Student: The target is Sigma-70, region 4, from Methanotrichaceae: MLPPFIYRGDSFQGITSEPESALKDAILLRLRLISGFNAEEKFPRIDARVSIGVGEIDRLPDEGYRLGDVGEMNGEAFEYSGLQLDRIKNERRNLAVKTPWEETNQELEIHCKMIDRLIDRWTKKKCEAVMYRLEGRTLKEIGEMLNIDGSAVHYRLAQTDYEIVELIIQRYSDVIRNKAEMCGSDEDPGFR

The starting binder is a nanobody: EVQLVESGGGLVQPGGSLTLSCAASGFRFLISAMAWYRQAPGKKRELVAGISLFDRTNYMDSVKGRFTISRDNAKNSVYLQMNSLRAEDTAVYYCATTTSLIFKRDLALVDYDLWGQGTLVTVSS

Where do they meet?

Tutor: On target helices bearing L28, L29, R32, L33, M131 and E135, and on nearby loops. All three binder CDR loops take part, and framework residues N73 and A74 rest on target F37. Every structure and outcome here is computed rather than measured.

Student: What does the first step, F54R+S100E+L114G, do to the binder?

Tutor: F54 in CDR2 lies against target L28, L29, R32, M131 and E135. In CDR3, S100 grazes target Y65 and R66, while L114 has no steady partner. Predicted affinity falls, so the start remains the current lead. No reliable pose emerges. Putting charge into a largely hydrophobic patch may hurt, but the three mutations cannot be separated.

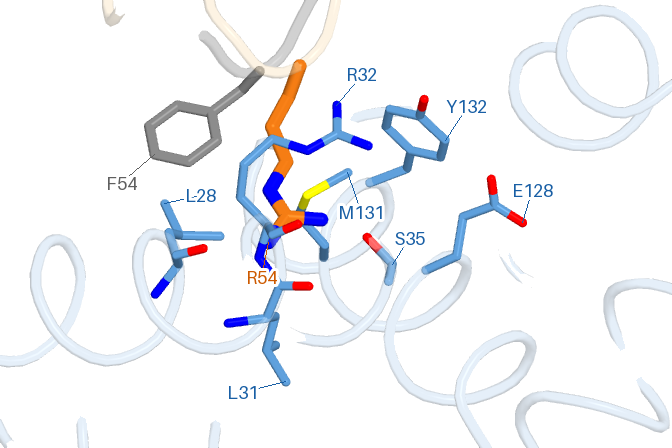
F54R on the earlier pose near target L28, R32 and M131, with the old side chain gray, the new orange and target residues blue. These views use one predicted model apiece and draw its polar contacts as dashes; the text counts only contacts that most of the models share.

Student: What about L30I?

Tutor: L30, in CDR1, touches target G36. The mutation is predicted to strengthen binding and becomes the current lead. I30 reaches target R32 too, perhaps because its branching fits better. The pose shifts, and binder R105 loses its salt bridges to target E18 and D25.

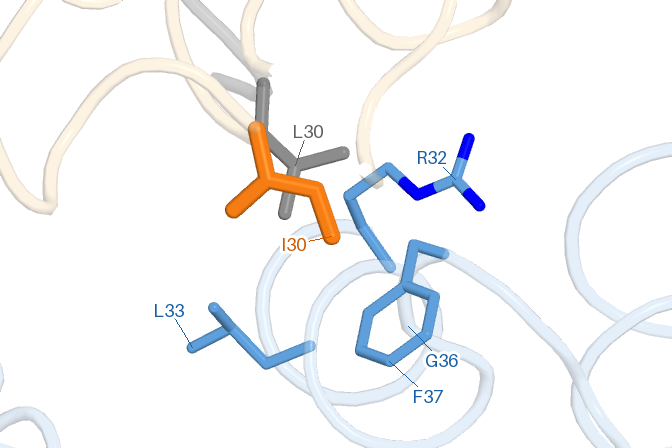
L30I beside target R32, L33, G36 and F37.

Student: And S100R+F103L+K104T, in CDR3?

Tutor: S100 brushes target Y65, F103 rests on target D25 and Y65, and K104 pairs with target E18. This variant comes out behind in the prediction. R100 hydrogen-bonds to the backbone of target G68, but L103 only skims target D25 and T104 has no lasting contact. Those losses plausibly outweigh the gain.

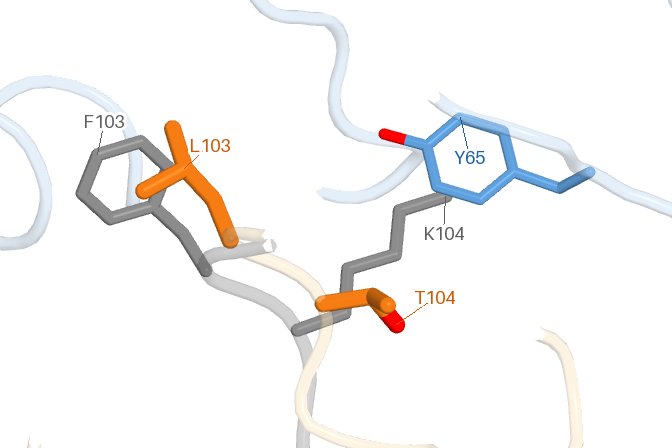
F103L and K104T near target Y65, with the old binder laid onto the new pose.

Student: How does F103K+R105H+L109R fare?

Tutor: F103 sits on target D25 and Y65, R105 grazes target E135 and G136, and L109 grazes target E63. Predicted affinity falls sharply. The binder moves, and none of the new residues holds a contact, suggesting that this stretch of CDR3 loses its footing.

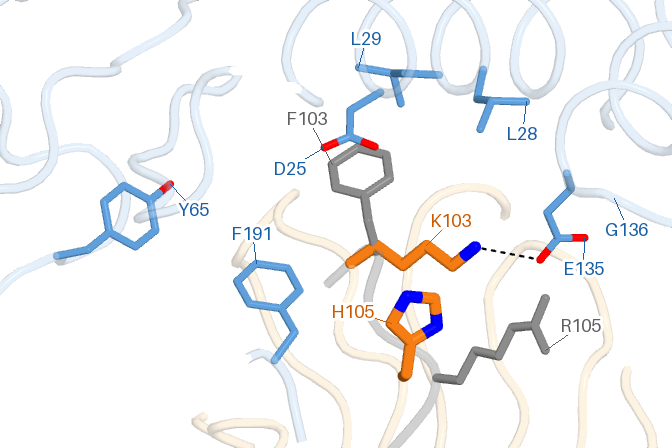
F103K and R105H with target D25, Y65, E135 and G136.

Student: What happens with F54W?

Tutor: F54 now contacts target L28, M131 and E135, with a backbone hydrogen bond to target R137. Tryptophan underperforms in silico. It keeps all of those, reaches target R32 and hydrogen-bonds to the backbone of target L28, so the contacts don't explain the drop.

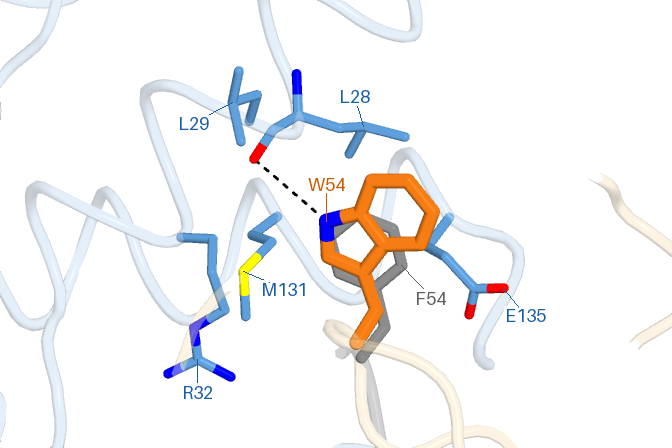
F54W among target L28, R32, M131 and E135.

Student: And R28P+I30L+S100D?

Tutor: Binder R28 brushes target L67, I30 lies on target R32 and G36, and S100 skims target Y65. Predicted affinity rises, making this the current lead. In the shifted pose, L30 adds target L33, P28 and D100 have no steady partners, and binder D55 loses its salt bridge to target R32. Proline might stiffen CDR1, but no single mutation can take the credit, especially as isoleucine beat leucine earlier.

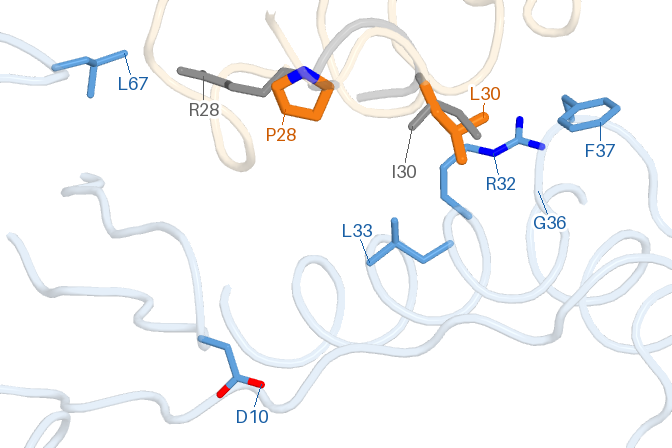
I30L and R28P with target R32, L33, G36 and L67.

Student: What does F54E do?

Tutor: The F54 ring still nestles against target L28, M131 and E135. With glutamate, the design is far less likely to bind, by the model. It has no trustworthy pose, probably because an acid replaces hydrophobic packing right beside the target's acidic E135.

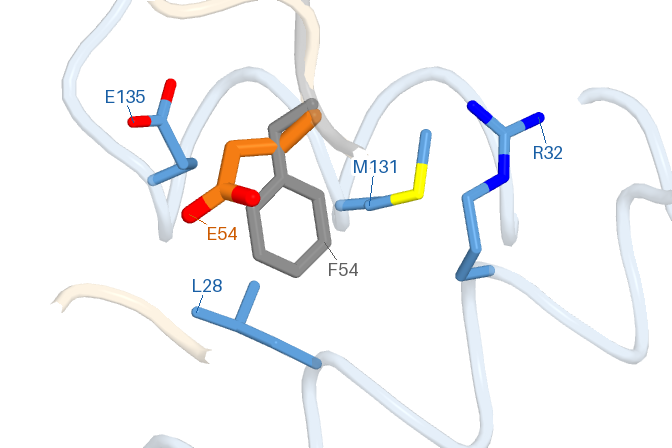
F54E on the earlier pose, near target L28, M131 and E135.

Student: How about L30F?

Tutor: L30 spans target R32, L33 and G36. The mutation is predicted to weaken binding greatly. F30 keeps only target L33, and as the pose changes, binder I31, L53 and L101 lose target L29, R32 and F12, respectively. The ring seems too bulky here.

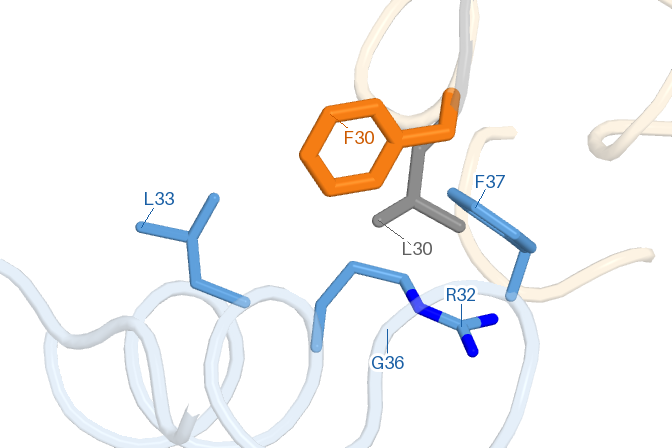
L30F next to target R32, L33 and G36.

Student: And R105L?

Tutor: In the current lead, R105 forms a salt bridge with target D25. Leucine comes out far behind in the prediction, with no dependable pose. A long, charged side chain may suit this polar surface, though that particular bridge cannot be the whole story, since step two improves while losing it.

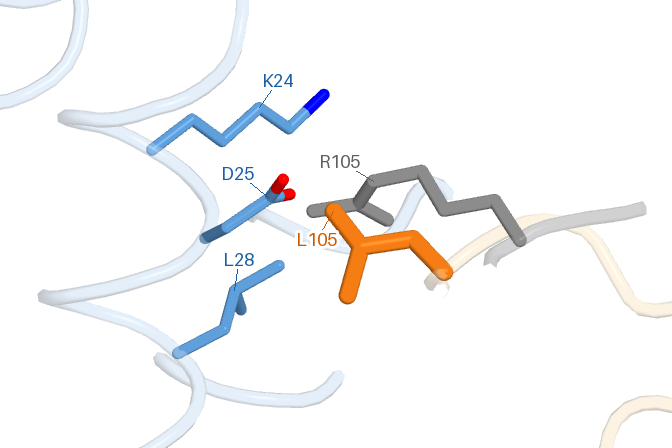
R105L on the earlier pose, near target K24, D25 and L28.

Student: What of F54I+F103E+D111T?

Tutor: F54 occupies its patch on target L28, M131 and E135, F103 now leans on target Y7, and D111 in CDR3 has no stable contact. Predicted affinity falls steeply. The binder cannot be placed with confidence. Removing two aromatic rings is a plausible cause, though neither mutation is isolated.

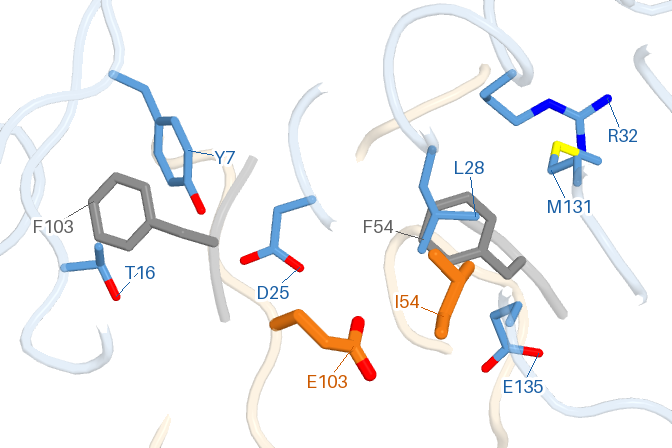
F54I and F103E on the earlier pose, with target Y7, L28, M131 and E135.

Student: And R56D+F103T+K104L?

Tutor: R56 in CDR2 holds target E135 by a salt bridge and a hydrogen bond, and lies against target R137 despite their like charges. F103 touches target Y7, while K104 is free. The variant underperforms badly in silico. L104 finds target D25 in an altered pose, but D56 disengages, T103 only grazes target I15, and binder F54 loses target M131. Reversing the charge that faces E135 may contribute.

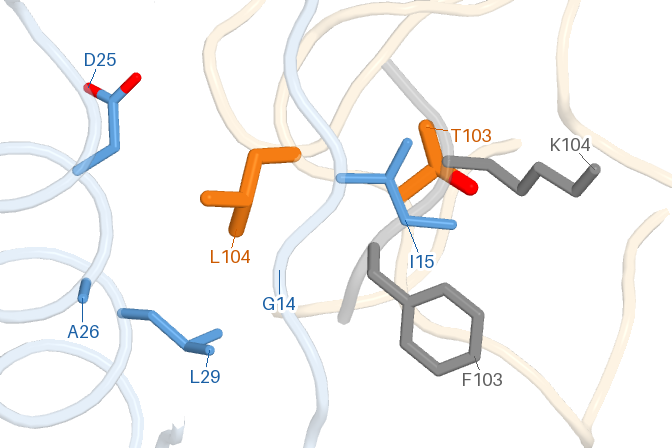
F103T and K104L near target I15 and D25, with the old binder laid onto the new pose.

Student: What about F103L alone?

Tutor: F103 starts on target Y7. Predicted affinity is essentially unchanged, and the current lead stays. The binder resettles with L103 on target D25 and L101 gaining target L29, so an aromatic ring appears dispensable here.

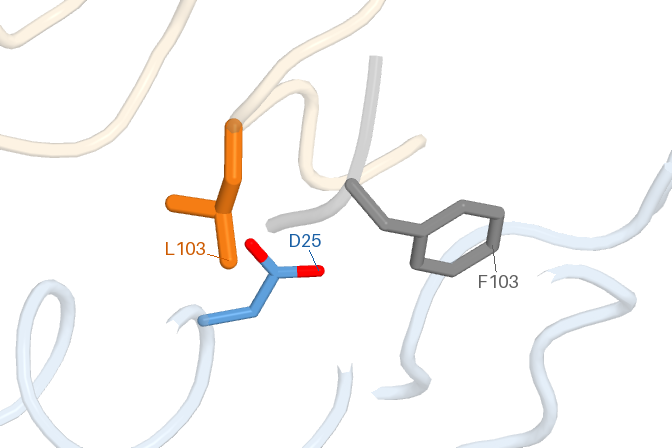
F103L by target D25, with the old binder laid onto the new pose.

Student: And F103Y?

Tutor: This adds a hydroxyl to the ring touching target Y7. It is predicted to weaken binding. Y103 makes only glancing contact with target D25 and E135, perhaps because its polar tip is harder to accommodate.

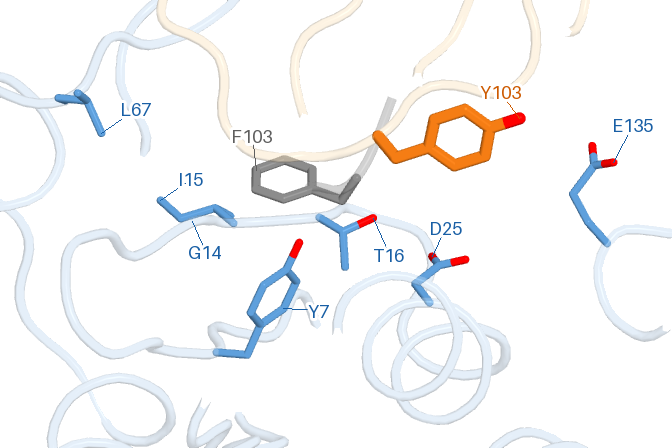
F103Y with target Y7, D25 and E135.

Student: What does L30G do?

Tutor: It removes the side chain covering target R32, L33 and G36. The design is much less likely to bind, by the model. No convincing pose remains, presumably because glycine gives up that packing and loosens the loop.

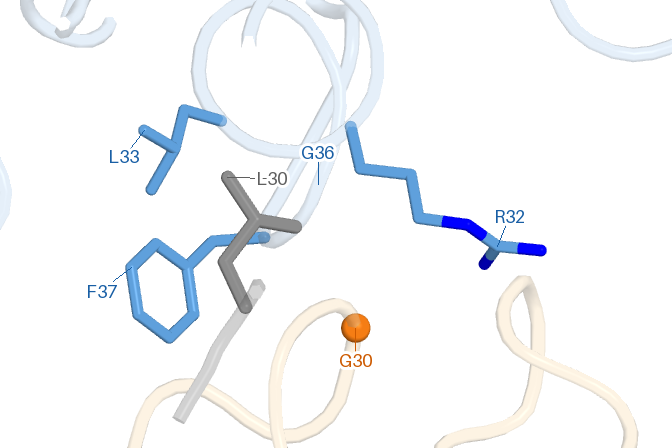
L30G beside target R32, L33 and G36.

Student: And its neighbor, I31W?

Tutor: Binder I31 tucks against target L29 and L33. Predicted affinity falls a long way. There is no reliable pose to inspect, but tryptophan is probably too large to lie against this helix.

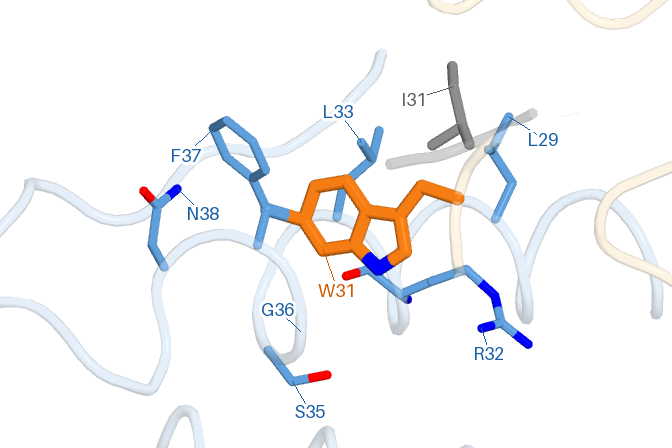
I31W near target L29, R32 and L33.

Student: How does F103V compare?

Tutor: Again the residue replaced is the one on target Y7. Valine comes out far behind in the prediction. It makes no steady contact, the pose moves, and binder N73 leaves target F37. Since leucine is tolerated, valine may be too short, or its branching may disturb the loop.

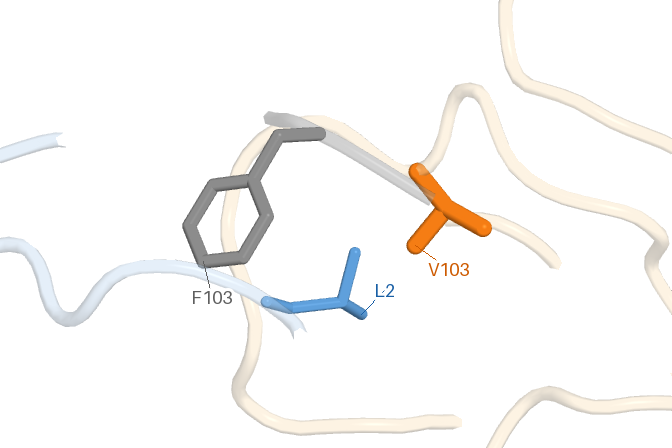
F103V with target L2, the old binder laid onto the new pose.

Student: And L101I?

Tutor: L101, in CDR3, rests on target F12. Isoleucine outperforms it in silico and is carried forward. With a shift in pose, I101 touches target I6, F12 and L29, and binder R105 gains a hydrogen bond to the backbone of target E135. The same volume, differently branched, seems to fit this hydrophobic cluster better.

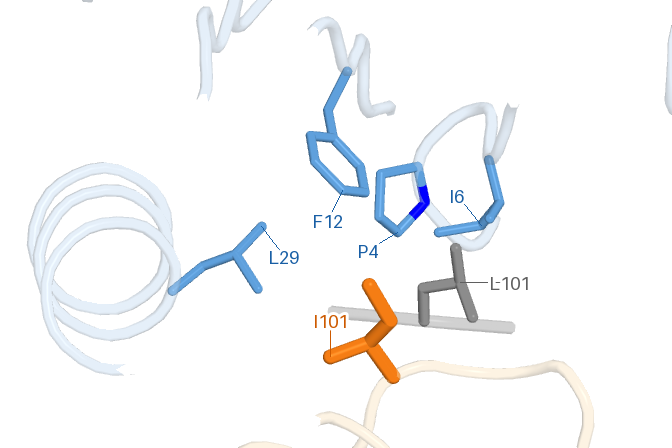
L101I among target P4, I6, F12 and L29.

Student: Which design ranks best overall?

Tutor: The one differing from the start by R28P+S100D+L101I: EVQLVESGGGLVQPGGSLTLSCAASGFPFLISAMAWYRQAPGKKRELVAGISLFDRTNYMDSVKGRFTISRDNAKNSVYLQMNSLRAEDTAVYYCATTTDIIFKRDLALVDYDLWGQGTLVTVSS

Its predicted binding is far better than the start's, and its interface is modelled with confidence.

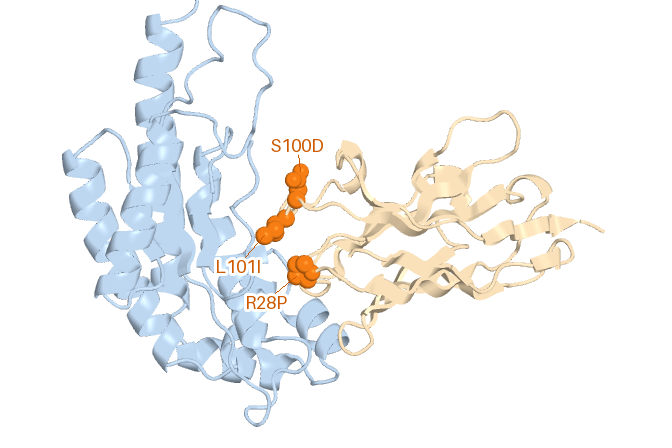
The whole final complex, target pale blue and binder pale orange, with side chains that differ from the start as orange spheres.

Student: So what does this target want from a binder?

Tutor: The predictions favor closely fitted hydrophobic side chains. At binder position 54, phenylalanine on target L28, M131 and E135 ranks above tryptophan and far above glutamate. Positions 30 and 31 favor medium aliphatic residues along the target stretch from L29 to G36, and position 101 favors isoleucine against target I6, F12 and L29. Position 103 accepts phenylalanine or leucine.

Around these, the predictions favor polar partners. Binder R56 and K104 pair with target E135 and E18, binder D55 hydrogen-bonds to target Y132 and R137, and binder R105 reaches the backbone of target E135. Of those four, only R105 is tested by a single mutation. Binder L53 on target R32, and N73 and A74 on target F37, complete the modelled interface.

The predictions argue against large aromatics at binder positions 30 and 31, glycine at 30, charge at 54, valine or tyrosine at 103, and leucine at 105.